Designing a nanobody against a DUF2158 domain-containing protein

A phenylalanine offers its aromatic ring from one strand of this target, a DUF2158 domain-containing protein from Armatimonadota, on a surface it shares with valines, threonines and acidic residues.

Target sequence: MSDDQGVTPEIKVGDTVWLRTGGVPMTVERVYRATDGNLMVEATYFDGEKDHHGQFLAGDLEVRPRYGDED

Starting nanobody sequence: QVQLVESGGGVVQPGRSLRLSCAASGSTSSIKLEGWYRQAPGKQRELVASIIVSVGYTNYADSVKGRFTISRDNSKNTMYLQMNSLKPEDTAVYYCYASALVPIGEGVSELEKYWGQGTQVTVSS

Structure prediction before any mutation:
């Protein structure tokens, strides 16, 4: 069903992700296909005042391996 | 499923300290994010502190920075909130919460939020 364009992002709900440009870690709440076929990620973070919810292209995010996942 | 139980609330004088505990049981290895919210009478519930379990990244509300410290004892599956230099405006019901993965079949999971019952903290002379 989904478009797998040879890029298989390893992003799953519950993962900690960063924008590839840097920033604070975020928690993935949702992964879905948008109507244009793009793989999208909803993630949240807290800035000291508010919870923020962002929608990101999966390709713009980095998933750091947990201890022992990638060496 | 995750069960959360808070303890450590009470009545204290301004300037004193309290330590809250939140013991987690059940599917505790699935917990990804933990934290504390508080709600004072007539106010909206607000996040006090959180920790991203996998990386240990902590966040604090601006109103508590420098006074409160969140920590975890992974061997006991227990989270703590050390509250120093308490002020009357810290008076609230404090809730621990956790976001945890719940399998929904076929290798797919979703995050579900769990809340404790709350513990009252009253800072009053």
């Amino acid at each position: 069903m989904s478009d797998d364009q040879g890029v298989t992002p390893e992003i799953k709900v519950g993962d900690t992700v960063w924008l590839r440009t840097g920033g604070v870690p975020m928690t993935v709440e949702r992964v879905y296909r948008a109507t244009d076929g793009n793989l999208m990620v909803e993630a949240t973070y807290f800035d000291g005042e508010k919870d923020h919810h962002g929608q990101f292209l999966a390709g713009d995010l980095e998933v750091r391996p947990r201890y022992g996942d990638e060496d | 499923q995750v069960q959360l139980v808070e303890s450590g609330g009470g009545v204290v004088q301004p300037g004193r300290s309290l330590r809250l505990s939140c013991a987690a049981s059940g599917s505790t290895s699935s917990i990804k994010l933990e934290g504390w919210y508080r709600q004072a009478p007539g106010k909206q519930r607000e996040l006090v502190a959180s920790i991203i379990v996998s990386v240990g990244y902590t966040n604090y509300a601006d109103s508590v920075k420098g006074r409160f410290t969140i920590s975890r004892d992974n061997s006991k599956n227990t989270m703590y909130l050390q509250m120093n230099s308490l002020k009357p405006e810290d008076t609230a019901v404090y809730y621990c919460y956790a976001s945890a993965l719940v399998p929904i079949g076929e290798g797919v999971s979703e995050l579900e939020k769990y809340w404790g019952q709350g513990t009252q903290v009253t800072v009053s002379s």

All structures and outcomes here were computed, not measured. Residues are numbered sequentially along each chain rather than by an antibody scheme. Every substitution was made in the nanobody, and each design was built on and compared with the current lead, initially the starting sequence.

The first design made Tyr57Phe in CDR2, the second binding loop, and its predicted binding outlook was neutral. Removing the tyrosine's hydroxyl left the nanobody as it began, with no reliable placement on the target, and the substitution was dropped.

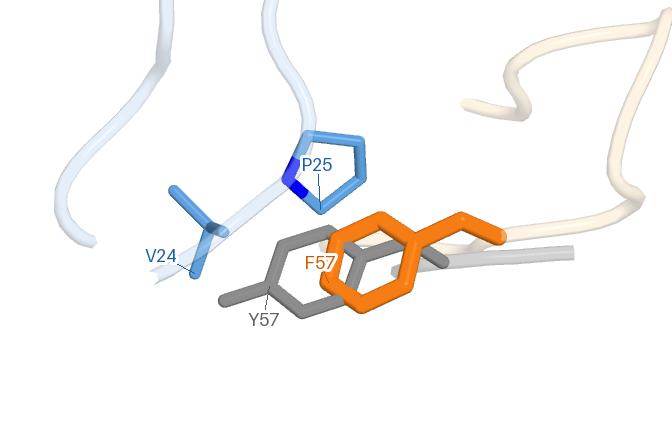
Tyr57Phe near target Val24 and Pro25, with the old side chain gray, the new one orange and target residues blue. Only one of the repeated predictions is pictured each time, with dashes for its possible hydrogen bonds; only those that persist from model to model count as bonds in the text.

For Ser99Lys, in CDR3, there was reason to expect stronger binding. A defined complex appeared, with Lys99 forming a salt bridge to target Glu29. Lysine has the reach and positive charge that serine lacks, which probably gave the loop an anchor. This became the current lead.

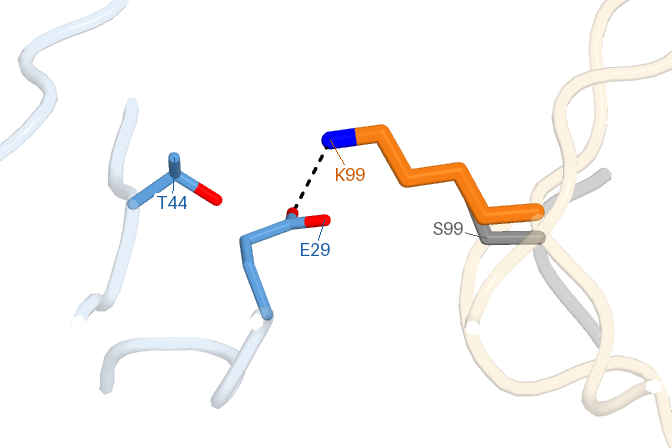
Ser99Lys near target Glu29 and Thr44.

In the Leu101Tyr variant, predicted recognition of the target was far poorer than in the current lead. This CDR3 leucine had rested against target Val13, and with tyrosine no convincing complex formed. The larger, more polar ring may have fitted that small nonpolar spot badly.

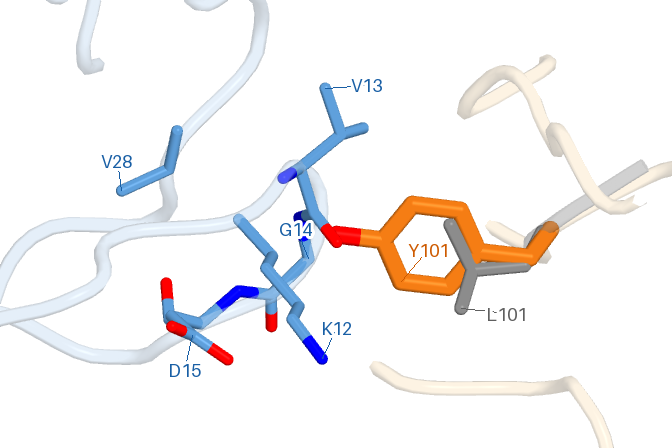
Leu101Tyr overlaid on the earlier pose, near target Val13, Gly14 and Val28.

With Tyr57Ile and Leu101Glu applied, modelled binding was greatly reduced. Tyr57 had covered target Val24 and Pro25, and Leu101 target Val13, but the nanobody now had no settled position. Losing the ring, putting a charge against valine, or both could have been responsible.

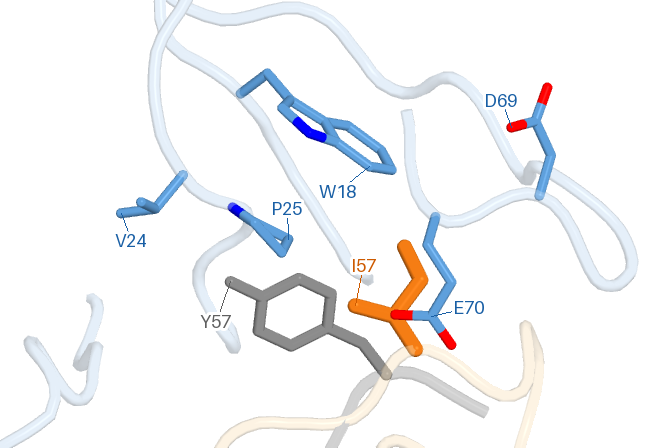
Tyr57Ile near target Trp18, Val24 and Pro25.

For Tyr57Leu with Lys99Arg, the computed binding outlook was strongly negative. The ring on target Val24 and Pro25 and the lysine paired with target Glu29 were replaced together, and the placement became uncertain. Preserving hydrophobicity at one position and charge at the other was evidently insufficient.

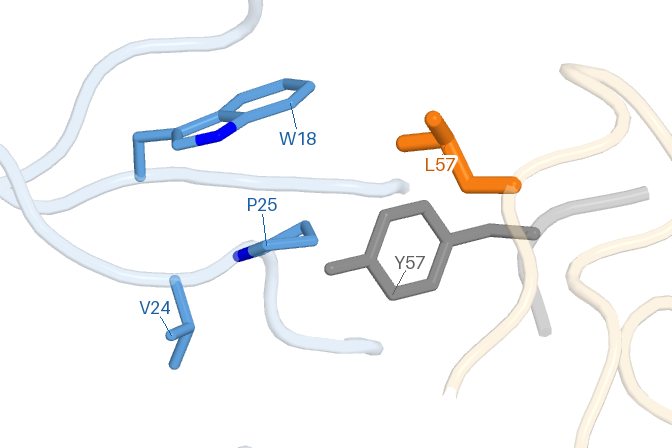
Tyr57Leu near target Trp18, Val24 and Pro25.

Lys99His with Glu112Lys, both in CDR3, gave reason to expect weaker binding. No dependable complex emerged. Histidine is shorter than lysine and mostly uncharged, so it would pair poorly with target Glu29. Binder Glu112 had no stable contact, although reversing its charge may also have mattered.

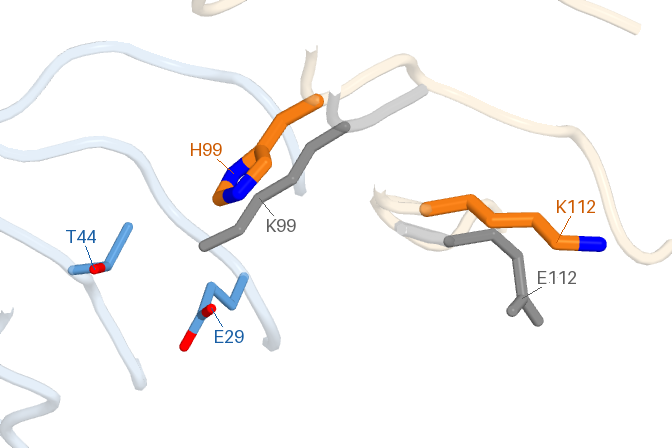
Lys99His and Glu112Lys, shown with target Glu29 and Thr44.

In the CDR2 variant carrying Val55Glu and Asn59Phe, predicted recognition about equalled that of the current lead. Glu55 lay against target Thr16 as valine had. Phe59 kept the contact with target Phe46 and reached target Val24, while binder Ala61 also met Phe46. However, binder Ser54 lost its hydrogen bond to Thr16, perhaps cancelling those gains. Neither substitution was kept.

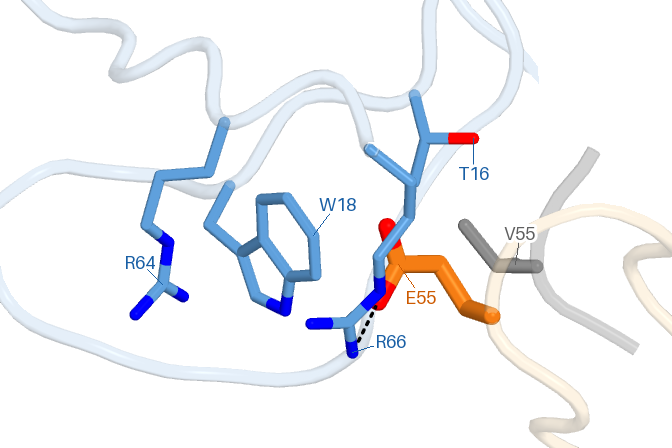
Val55Glu near target Thr16, Trp18, Arg64 and Arg66.

With Ser50Ile applied in CDR2, binding was predicted to be enhanced. Serine had made no lasting contact, whereas isoleucine pressed against target Phe46, a plausible match of hydrocarbon to aromatic ring. Binder Asn59 switched from packing against Phe46 to hydrogen bonding with its backbone, and Lys99 gained a hydrogen bond to target Thr44, although Val55 left target Thr16. This design became the current lead.

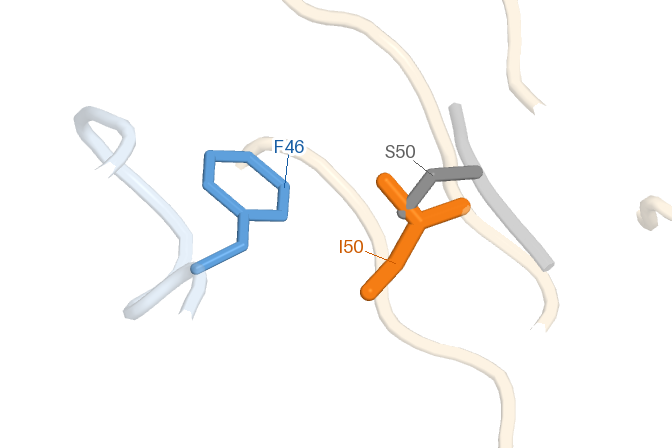
Ser50Ile near target Phe46.

Asn59Met with Lys99Arg had a negative predicted binding outlook. Methionine touched target Phe46 and Asp47 but gave up the backbone hydrogen bond. Arginine kept the salt bridge to target Glu29 but lost the bond to target Thr44. Binder Ile50 also came off Phe46, and a new hydrogen bond from binder Tyr37 to target Asp51 apparently did not compensate.

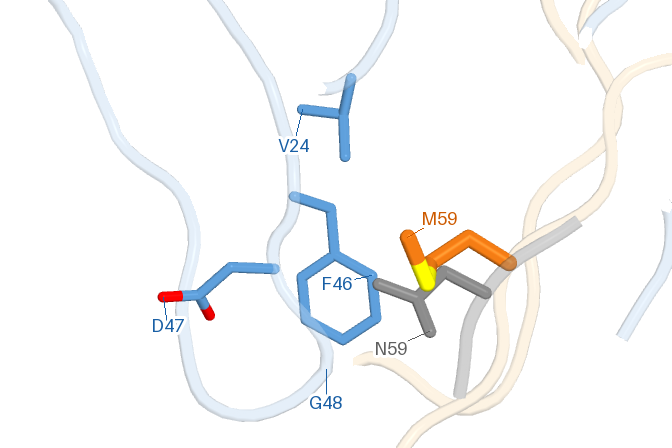
Asn59Met near target Val24, Phe46, Asp47 and Gly48.

For Leu33Arg in CDR1 with Ala100Val in CDR3, there was reason to expect stronger binding. Leu33 had only grazed target Thr27, while Arg33 formed a salt bridge with target Asp51. Position 100 had no persistent contact before or after, so the charge pair was the likelier explanation, though it was never tested alone. Both substitutions entered the current lead.

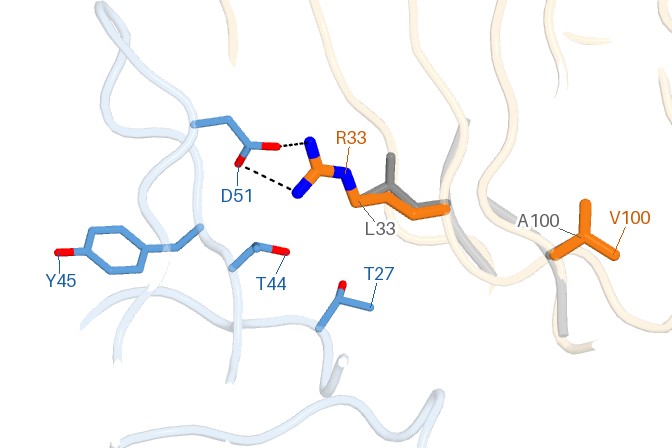
Leu33Arg and Ala100Val, shown with target Thr27, Thr44, Tyr45 and Asp51.

In the Arg33Ala and Ile50Ser variant, modelled recognition was far poorer. Alanine merely brushed target Thr27, with no bridge to target Asp51, and serine no longer engaged target Phe46, although binder Asn59 picked up some packing there. The result suggested that the lost contacts mattered, without separating their contributions.

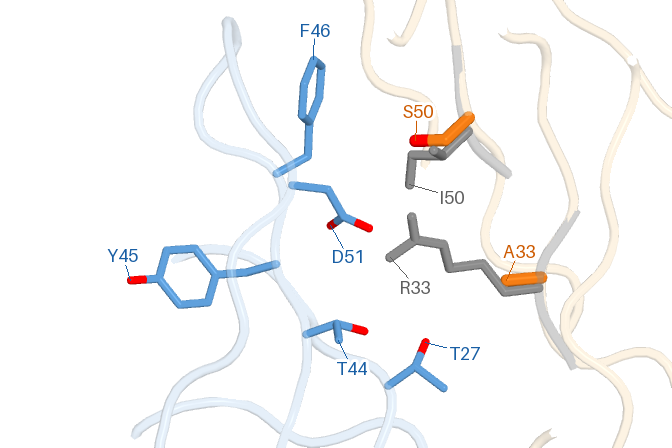
Arg33Ala and Ile50Ser near target Thr27, Phe46 and Asp51.

With Asn59Phe and Lys99Asn applied, predicted binding fell sharply. In the current lead, Asn59 bonded to the backbone of target Phe46, and Lys99 by now engaged target Glu29, Asp51 and Thr44. The variant could not be placed reliably. A short, neutral asparagine cannot replace those salt bridges, though the change at 59 may have contributed too.

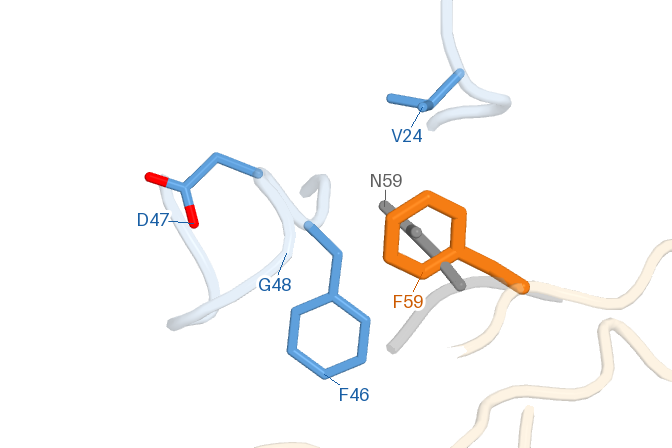
Asn59Phe near target Val24, Phe46, Asp47 and Gly48.

For Asn59Val alone, the computed binding outlook was negative. Valine lay against target Phe46, but its side chain cannot hydrogen bond to that backbone. Binder Ile52 left target Thr16 and Lys99 lost target Asp51, while Arg33 gained a bond to target Thr44 and Val55 met target Trp18. This single substitution suggested that the polar contact at 59 was worth more than packing, directly or by positioning its neighbors.

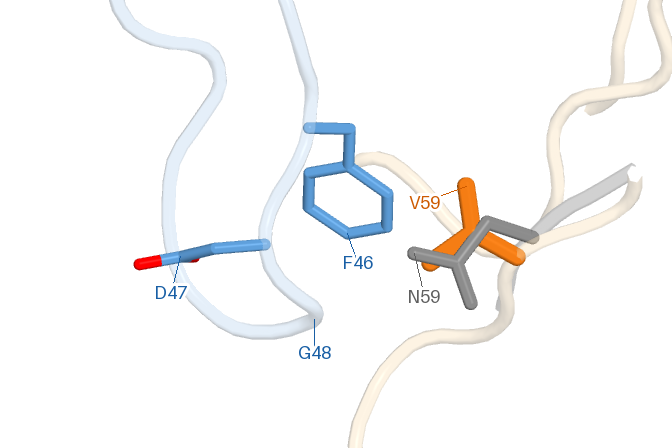
Asn59Val near target Phe46, Asp47 and Gly48.

Tyr97Val with Pro103Arg, both in CDR3, gave reason to expect stronger binding. Neither position touched the target consistently before or after, so the contacts did not explain the gain. An altered loop shape or added positive charge facing an acidic target remained only possibilities. Both substitutions were carried into the current lead.

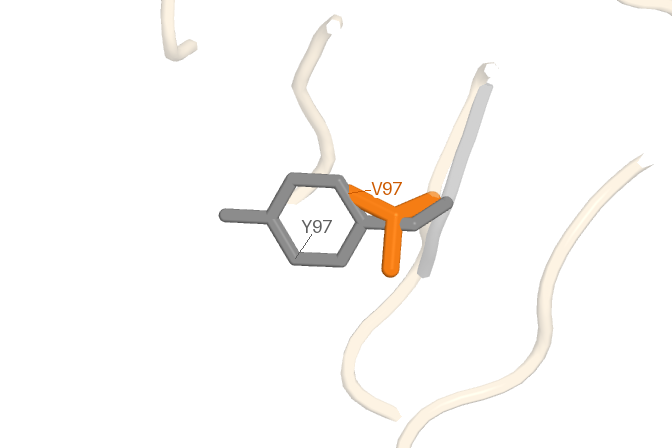
Tyr97Val, with no target residue close enough to be drawn.

In the Ile52Leu and Asn59Phe variant, predicted recognition was poorer. Leu52, in CDR2, sat against target Pro25 as isoleucine had. Phe59 traded the backbone hydrogen bond for packing against target Val24 and Phe46, and binder Ala61 also reached Phe46, but Lys99 lost its links to target Thr44 and Asp51. Phe59 may have been tolerated alongside Val55Glu because that earlier lead had none of these polar contacts to lose, although an effect of Leu52 could not be excluded.

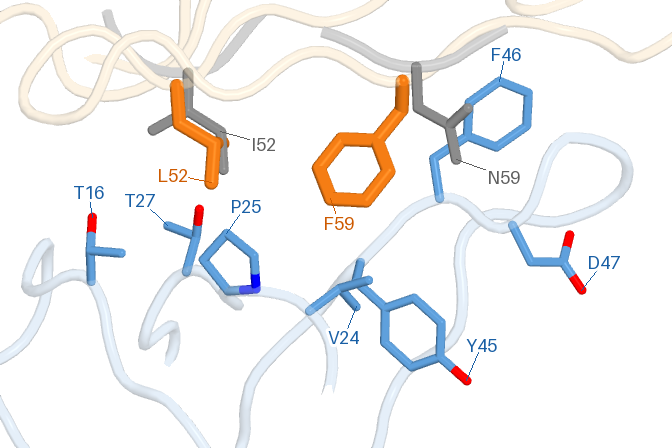
Ile52Leu and Asn59Phe near target Val24, Pro25 and Phe46.

With Leu101Asp applied, modelled binding was greatly reduced. Leucine's contact with target Val13 gave way to an unresolved complex. Aspartate is short and charged, probably a poor partner for valine, and the nearby target Asp15 and Glu29 may have repelled it.

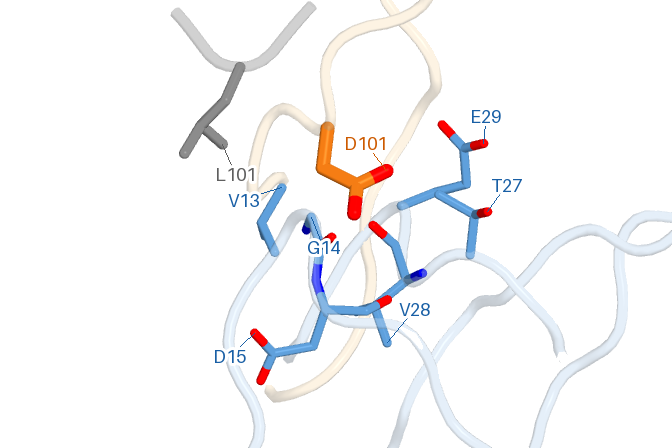
Leu101Asp overlaid on the earlier pose, near target Val13, Asp15 and Glu29.

Lys32Leu in CDR1 with Tyr57Phe had a negative predicted binding outlook. Position 32 still touched target Gly14, and position 57 still covered target Val24 and Pro25, so the local contacts explained little. Elsewhere, binder Asp62 lost its packing against target Gly48, as did binder Leu111 against Gly14, suggesting a small shift across the interface.

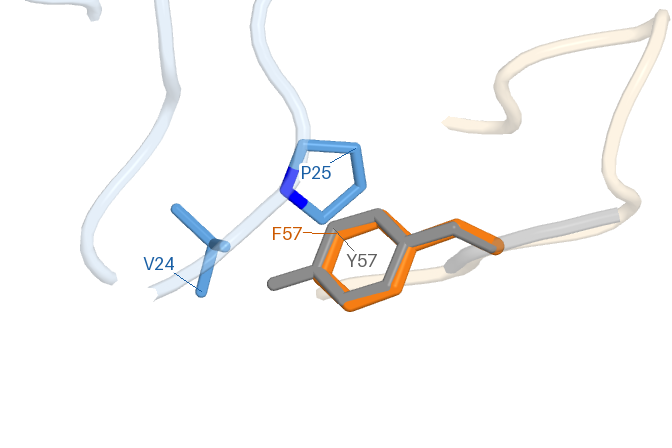
Tyr57Phe near target Val24 and Pro25.

For Lys32Tyr with Asn59Leu, there was reason to expect much weaker binding. Lys32 had rested on target Gly14 and Asn59 had bonded to the backbone of target Phe46, but the variant found no credible placement. Leucine's side chain cannot make that bond, and a rigid ring at 32 may have added crowding.

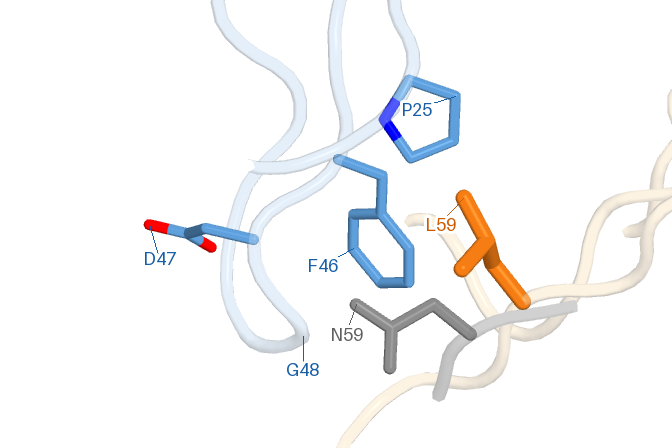
Asn59Leu near target Pro25, Phe46, Asp47 and Gly48.

The best design overall combined Leu33Arg, Ser50Ile, Tyr97Val, Ser99Lys, Ala100Val and Pro103Arg. It was predicted to bind far better than the starting nanobody, with moderate confidence in its interface.

Final nanobody sequence: QVQLVESGGGVVQPGRSLRLSCAASGSTSSIKREGWYRQAPGKQRELVAIIIVSVGYTNYADSVKGRFTISRDNSKNTMYLQMNSLKPEDTAVYYCVAKVLVRIGEGVSELEKYWGQGTQVTVSS

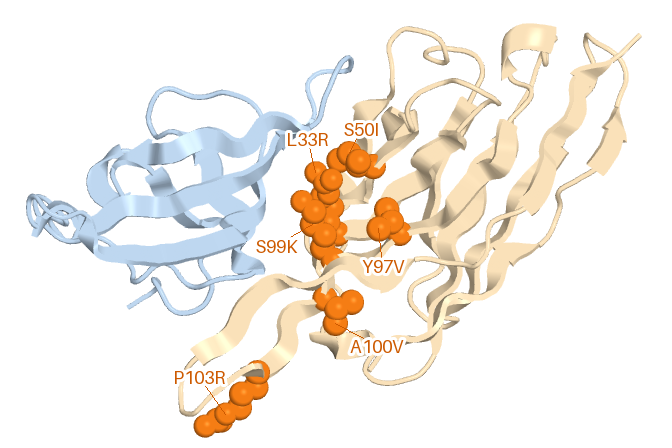
The whole final complex, with the target pale blue, the binder pale orange and side chains that differ from the start as orange spheres.

Taken together, the predictions favored positive charge facing the target's acids: Lys99 reaching target Glu29, Asp51 and Thr44, and probably Arg33 pairing with Asp51. They also favored well-fitted nonpolar contacts, with Ile50 joining framework Leu47 against target Phe46, Leu101 on target Val13, and Tyr57 over target Val24 and Pro25, although the evidence for Tyr57 came from paired substitutions. Once Ile50 was present, asparagine was preferred at 59, apparently for its hydrogen bond to the target backbone. Val97 and Arg103 helped as a pair for unexplained reasons.

The predictions argued against acidic residues or tyrosine at 101, against shrinking 33 and 50 together, and against trading the hydrogen bond at 59 for hydrophobic bulk. Every design that replaced Lys99 fared worse, even with arginine, though each carried a second substitution. The favored binder thus met the target's acids with long basic side chains and covered its nonpolar patches while keeping the neighboring hydrogen bonds intact.